The target was segregation and condensation protein B from an Oscillospiraceae bacterium.

Target sequence: MKEPERTAIIEALLFALAEPIEAEKISEVVGCEVGEAVSAIEKLKTKLERENRGIRILKLAGRYQMSTADEFKEYVEKALDNRRNTPLSQAALEVLSIIAYNQPVSRSFIDRIRGVDSSSSVSNLLSKDLITEAGRLDLPGRPVSFKTTDTFLRCFGLSDLTQLPPVHQENLEFSDASSTEGGEETV

Starting minibinder sequence: MDPRELLAEMRELMREFKRRHRGNPEARRAMFALIFEGDALYLRYREEGEPSEEAKERFARRMREIRER

Computed backbone of the complex, before any changes:
Amino acid sequence: MKEPERTAIIEALLFALAEPIEAEKISEVVGCEVGEAVSAIEKLKTKLERENRGIRILKLAGRYQMSTADEFKEYVEKALDNRRNTPLSQAALEVLSIIAYNQPVSRSFIDRIRGVDSSSSVSNLLSKDLITEAGRLDLPGRPVSFKTTDTFLRCFGLSDLTQLPPVHQENLEFSDASSTEGGEETV
Amino acid sequence: MDPRELLAEMRELMREFKRRHRGNPEARRAMFALIFEGDALYLRYREEGEPSEEAKERFARRMREIRER
């Protein structure tokens, strides 16, 4: 396979997938060496930047993703149904509320409370910078935990997390975040 | 009311609420707290059986208060 053909195939893959993918996976799909895939991706990335194209390739922790150029963000947002002004999905709001009141929490904790897989909602909230990873929990498997961000505080008009409305739930053993409401430790 | 029905009603309220209170931070925060309380109530139902009538009525009252805003 010649390099120009390889680059075109990779461009099509990055466009179609619309999410981060590792160079190893790209090389497997294309049928080339990993180094050849990386070379082609980096050439394409540089070309898009040099030509000031409306699309770019981002490199995030060894993975590649095609995206719109940041300098055109306001135009793209205007043309779309502006998801930033559209309320979060029902699932995303449920996940976000669980994290906000119980952070730091793992994905499995969220899934347990909701009774369904929350992976897409967690990914969505991460992409919106409403939550972020908060280290690993001291539990079997050392799972990654999540917490809310400053972006979350701004979106909800909060100066800090203590301004979240109080909740009444009989089952406070979900969290050690307690004040007087964390009564399971004291009662 | 059945906790599954209460949760379904909350989710319907969430859909209605998104449009009506977009510019009202206090109302959004109240809805946000309700959402967590609903999920917690449903978790208890799934794991421990029927929640107390007081817990269900408190949640239903919170929904009515938010719906009337």

All structures and effects on binding described here were computed predictions rather than measurements.

## Trial 1: R44H

With R44H in place, the binder was predicted to fall far short of the starting design. R44, on the binder's second helix, had rested against target N171. With histidine there, no reliable bound arrangement emerged. The shorter, stiffer side chain may have lacked the reach of arginine, but one lost contact hardly explained so large a drop. The starting design remained the parent sequence.

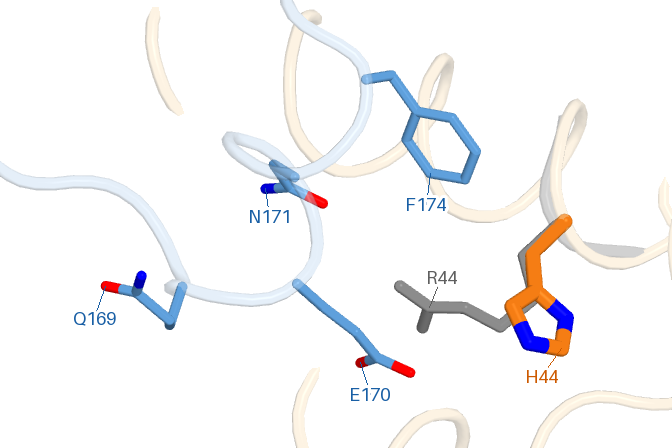
R44H near target Q169, E170, N171 and F174, with the old side chain in gray, the new one in orange and target residues in blue. Only one of the repeated predictions is pictured each time, with dashes for its possible hydrogen bonds; the text goes by what most predictions agree on, which may be fewer bonds.

## Trial 2: K18E and I35T

For predicted binding to the target, K18E together with I35T was beneficial. On the binder's first helix, K18 had hydrogen-bonded to the backbone of target L88. Glutamate also bonded to that backbone and added packing against L93. On the second helix, I35 had lain against target L93 and E94, whereas the smaller threonine met E94 and S97, polar neighbors that plausibly suited its hydroxyl group.

Elsewhere, binder R11 and M14 gained packing on target E94, although R11 also came near the like charge of R114. Binder R28 lost its hydrogen bond to the C155 backbone, and F36 lost contact with S97. Neither substitution could be credited alone, and both were carried forward into the new parent sequence.

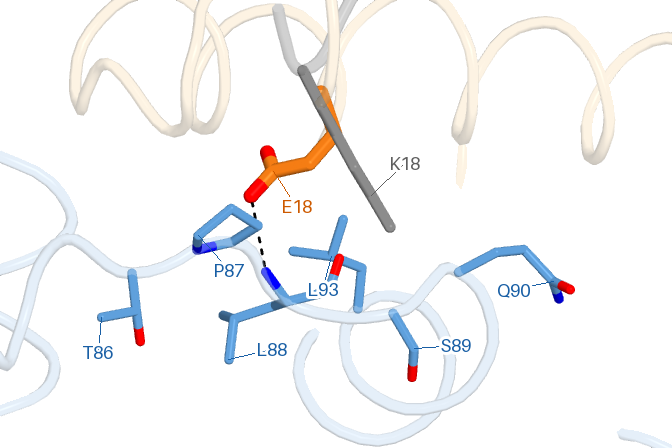
K18E beside target T86, P87, L88, S89, Q90 and L93.

## Trial 3: E18W

Variant E18W showed a large loss in predicted affinity. Tryptophan still touched target L93 but gave up the hydrogen bond that glutamate had made to the L88 backbone. Binder M14 also lost contact with target E94, and P25 with C155 and F156. Lysine and glutamate had both bonded to L88, which suggested that this spot suited a flexible polar side chain better than a bulky ring. E18 was retained.

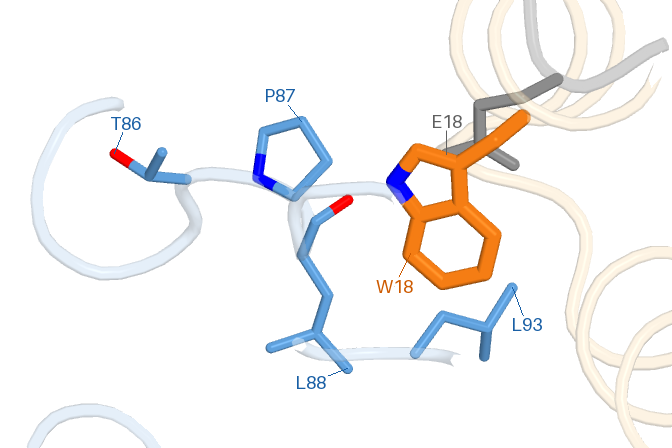
E18W beside target T86, P87, L88 and L93.

## Trial 4: M14R and R46T

Carrying M14R and R46T, the binder was predicted to do much worse than the parent sequence, and it could not be placed on the target with confidence. M14, on the first helix, had nestled against target Q90, L93 and E94. R46, on the second, had hydrogen-bonded to the backbone of R112 and I113. Arginine at 14 may have brought too much bulk and charge next to L93, while threonine at 46 was probably too short to reach that backbone. Either could have caused the loss, and both were discarded.

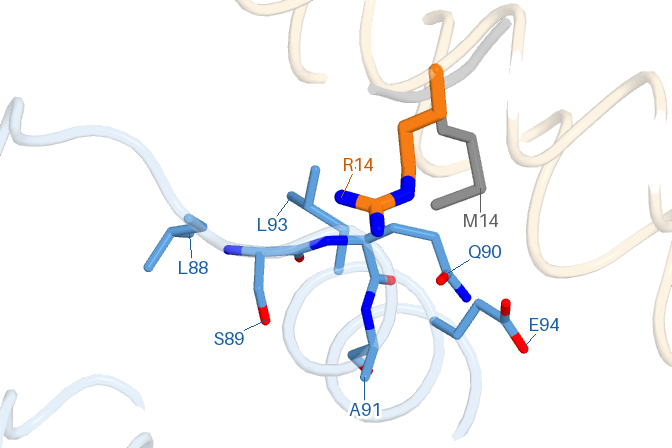
M14R near target L88, S89, Q90, A91, L93 and E94, with the variant laid onto the earlier design's pose.

## Trial 5: A40L and R44A

A40L combined with R44A was detrimental to modelled binding. Both positions lay on the second helix. A40 had sat against target F174, and the larger leucine met L172 instead. R44 only grazed target E170 in this parent sequence, and alanine made no lasting contact.

Binder F32 and T35 picked up target L93, and F36 regained S97. On the first helix, however, R11 and M14 lost their packing on E94, and R15 its hydrogen bond to Q90. The extra bulk at 40 may have shifted the binder, though its effect could not be separated from the removal of R44. Neither substitution was kept.

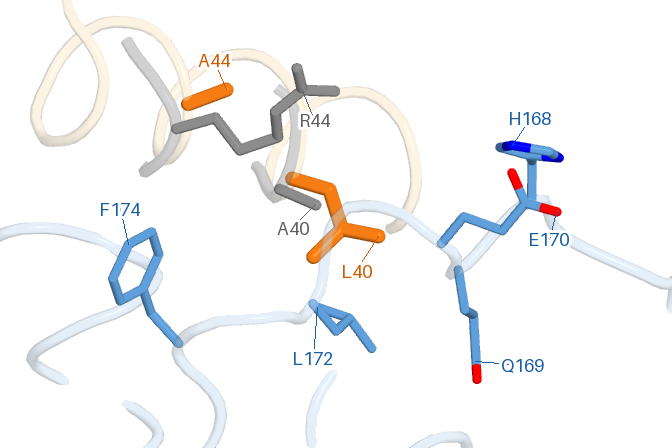
A40L and R44A near target H168, Q169, E170, L172 and F174.

## Trial 6: D39G and E47N

The variant with D39G and E47N suffered a steep loss in computed affinity and had no dependable binding pose. On the second helix, D39 had pressed against target E94 despite their shared negative charge, and E47 had formed a salt bridge with R112. Glycine removed the repulsion, but it also removed a packing side chain and tends to destabilize helices. Neutral asparagine could not preserve the salt bridge. Either cost might have dominated, and the parent sequence stood.

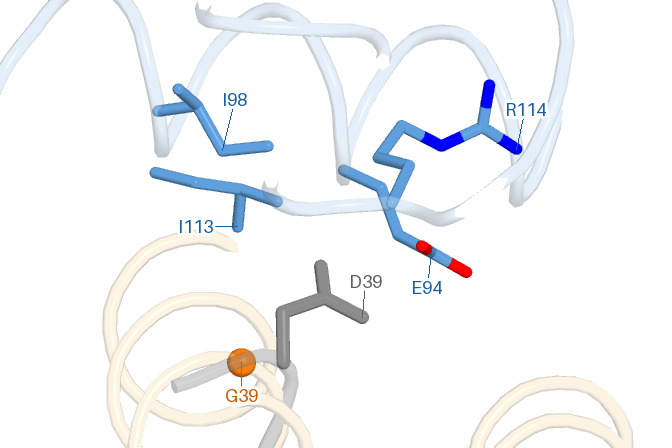
D39G near target E94, I98, I113 and R114, with the variant superimposed on the earlier design's pose.

## Trial 7: F32L and E37G

With F32L and E37G in place, the binder was expected to underperform the parent sequence by a wide margin. F32, on the second helix, had occupied a largely hydrophobic pocket lined by target L96, S97, A100, Y101, F152, F156 and L164. Further along that helix, E37 had packed against V167 and H168 and hydrogen-bonded to the H168 backbone.

The variant gave no trustworthy complex. Leucine was smaller than phenylalanine but still hydrophobic, whereas glycine erased the side chain at 37 and may have loosened the helix. The trial could not divide the blame, and the pair was dropped.

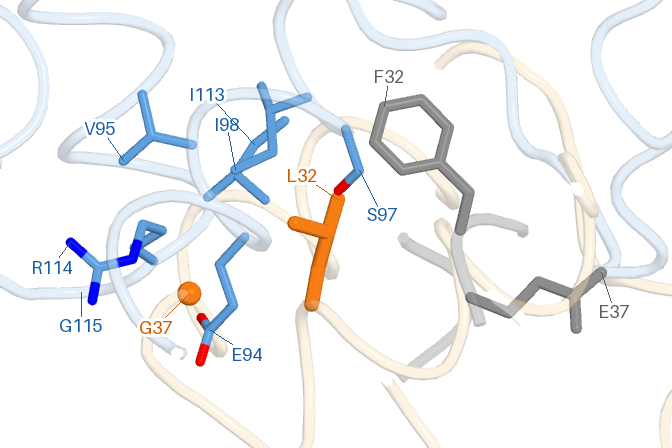
F32L and E37G, with the variant laid onto the earlier design's pose and target E94, V95, S97, I98, I113, R114 and G115 drawn.

## Trial 8: D39E and L41F

For predicted binding, D39E with L41F was strongly detrimental. Glutamate at 39 lay against target E94 just as aspartate had, so the like charges stayed together. L41, also on the second helix, had made no consistent target contact, and phenylalanine merely brushed N171.

Binder F32 and T35 gained contact with target L93, but M14 came away from L93 and E94, and R11 lost its packing on E94. A looser fit of the first helix may have contributed, although it could not be traced to either substitution. Both were set aside.

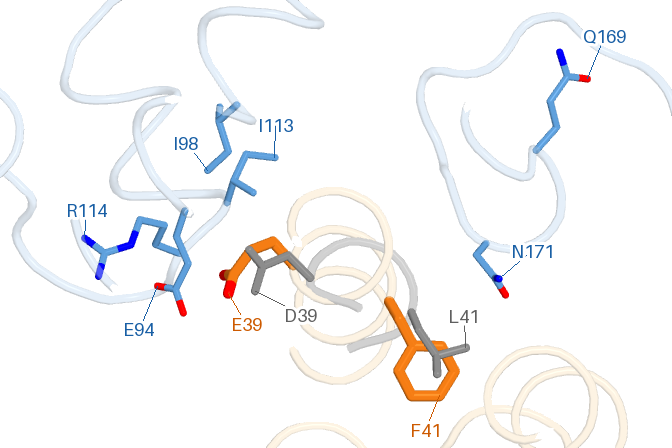
D39E and L41F near target E94, I98, I113, R114, Q169 and N171.

## Trial 9: E37R

Variant E37R showed a large drop in modelled affinity, with no well-defined bound pose. The substitution replaced the glutamate that lay along target V167 and H168 and bonded to the H168 backbone. Arginine is longer, oppositely charged and unable to accept a hydrogen bond as a carboxylate does. Taken with the earlier variant containing E37G, this suggested that the glutamate helped secure this target loop. E37 stayed.

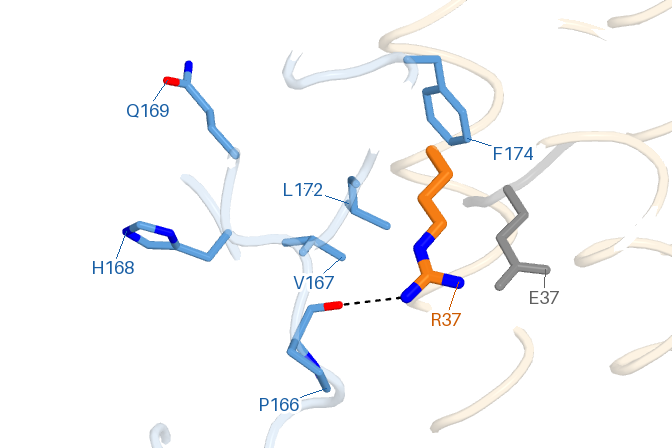
E37R beside target P166, V167, H168, Q169, L172 and F174.

## Trial 10: L41V and F59T

With L41V and F59T, the binder was predicted to be much weaker than the parent sequence. Neither L41 nor F59, on the third helix, had been in regular contact with the target. Valine just reached N171, and threonine stayed clear of the interface. Binder M31 and F32 gained target L93, while M14 lost L93 and E94, and R11 its packing on E94.

Contacts at the substituted positions did not explain the result. Shrinking two hydrophobic side chains may have disturbed the packing between the binder's own helices. The parent sequence was unchanged.

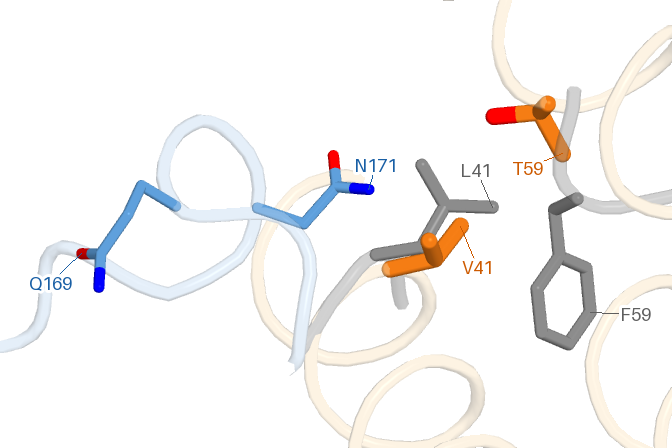
L41V and F59T, shown with target Q169 and N171.

## Trial 11: E18F

E18F was highly detrimental to computed binding, and the binder's placement became uncertain. Glutamate had both touched target L93 and hydrogen-bonded to the L88 backbone, and a phenylalanine side chain could not supply such a bond. The result echoed E18W and supported the inference that an aromatic ring was a poor exchange for the polar contact here. E18 was again retained.

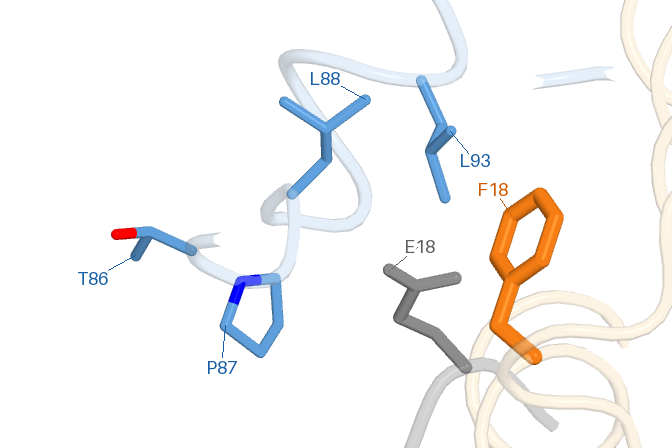
E18F beside target T86, P87, L88 and L93.

## Trial 12: A33L and E47R

The variant with A33L and E47R showed a large loss in predicted affinity and yielded no convincing complex. A33, on the second helix, had fitted against target P165, where leucine may have been too large. E47R turned the salt-bridge partner of target R112 into another positive charge, which would be expected to repel it. Both variants that replaced E47 had fared badly, but each carried a second substitution, so the value of the salt bridge remained an inference. Neither change was adopted.

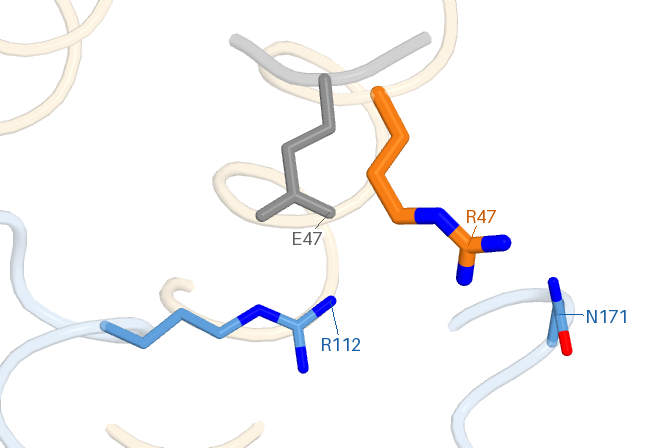
E47R near target R112 and N171, with the variant overlaid on the earlier design's pose.

## Trial 13: R22M

With R22M in place, the binder appeared in the prediction to roughly match the parent sequence. R22, in the loop between the first two helices, had only skimmed target N85, while methionine settled against N85 and P87. Binder R28 recovered its hydrogen bond to the C155 backbone, but P25 lost C155 and F156, and R11 its packing on E94. Gains and losses seemed to cancel at this edge of the interface, and R22 was kept.

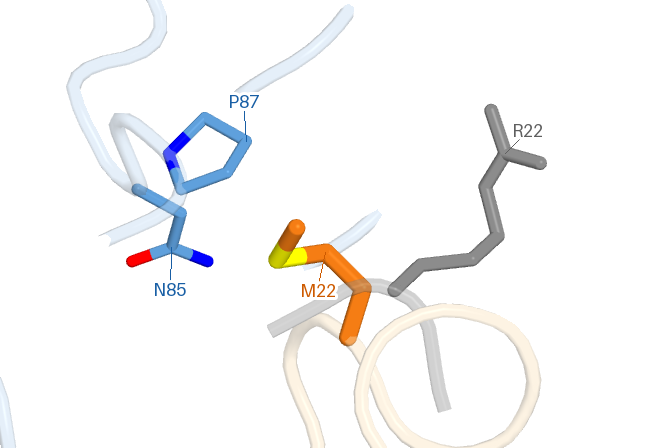
R22M beside target N85 and P87, with the old binder laid onto the new pose.

## Trial 14: D39T

For modelled binding, D39T was severely detrimental, leaving no reliable pose. Threonine removed the negative charge that aspartate had held next to target E94, so relieving that repulsion was evidently not enough. Short, polar and branched close to the backbone, threonine may have packed poorly here or weakened the helix. The substitution was not carried forward.

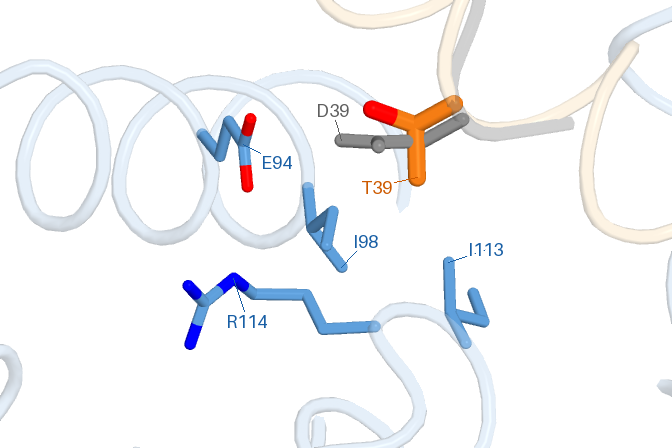
D39T near target E94, I98, I113 and R114.

## Trial 15: R28M and D39L

The variant with R28M and D39L showed a gain in predicted affinity. R28, early in the second helix, had hydrogen-bonded to the backbone of target T86 and lain against L88 and F156. Methionine gave up that bond and packed against L93 and F156, hydrophobic partners suited to an uncharged chain. Leucine at 39 kept contact with target E94 without the repulsion and also reached I98 and I113.

Elsewhere, binder R22 gained target P87, while R11 lost packing on E94, P25 on C155 and F32 on A100. Unlike glycine, glutamate or threonine, leucine offered a neutral, helix-friendly side chain with substantial hydrophobic surface. That could explain the contrast with earlier variants at 39, although R28M may have supplied some or all of the gain. Both entered the parent sequence.

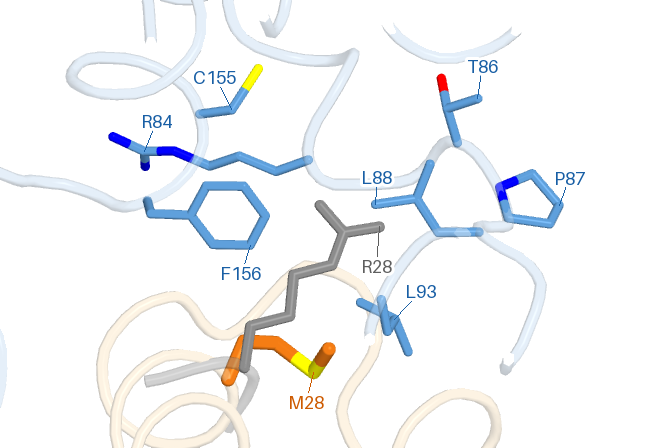
R28M near target R84, T86, P87, L88, L93, C155 and F156.

## Trial 16: F32L

With F32L in place, the binder was predicted to outbind the parent sequence. In this background, F32 had contacted target L96, S97, F152 and F156, and leucine kept all of them. The only reported change was that binder R15 stopped packing on Q90, so the contacts did not account for the gain. Leucine may simply have fitted the pocket more easily.

The result pointed toward E37G as the likelier problem in trial 7, although M28 and L39 might also have changed what fitted at 32. F32L was kept.

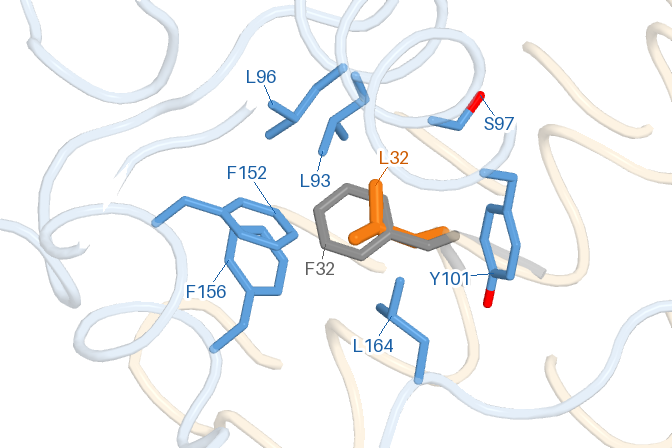
F32L among target L93, L96, S97, Y101, F152, F156 and L164.

## Resulting design and target preferences

The best design overall carried K18E, R28M, F32L, I35T and D39L. It was predicted to bind far better than the starting design, with a confidently modelled interface.

Final sequence: MDPRELLAEMRELMREFERRHRGNPEAMRAMLALTFEGLALYLRYREEGEPSEEAKERFARRMREIRER

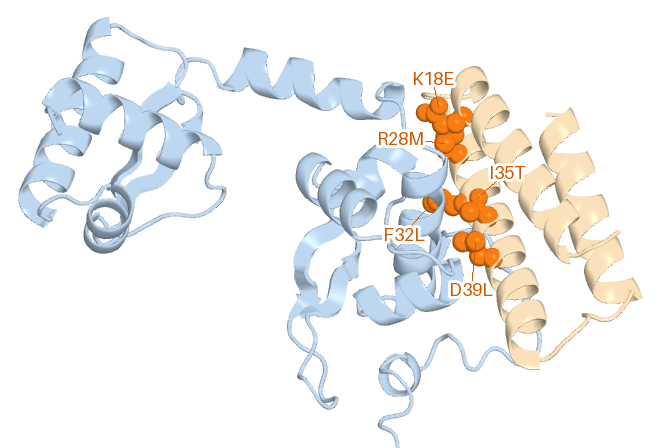
The whole final complex, with the target in pale blue, the binder in pale orange and side chains that differ from the start as orange spheres.

The predictions favored a hydrophobic face along the binder's second helix. M28 and L32 covered the target patch formed by L93, L96, F152 and F156, and L39 reached I98. F36 lay against target I98, Y101, N102 and V167, and L43 against R112, I113 and F174, though neither was varied. Small residues accompanied them: T35 by target E94 and S97, A33 by P165 and A40 by F174. On the first helix, M14 covered target Q90, L93 and E94.

Around this core, the models favored polar side chains able to reach the target's backbone: E18 to L88, E37 to H168, R44 to E170, and R46 to R112 and I113. Binder R29, never varied, did the same at F156 and G157. Salt bridges joined binder E47 to target R112, R11 to E94 and R58 to E170.

Single substitutions argued most directly against aromatic rings at 18, arginine at 37, threonine at 39 and histidine at 44, while position 22 tolerated methionine. Paired substitutions suggested, less firmly, avoiding glycine in the second helix, larger residues at 33 and 40, a negative charge at 39, arginine at 14, a short side chain at 46, loss of the acid at 47, and changes to L41 and F59, which may have supported the binder's own fold.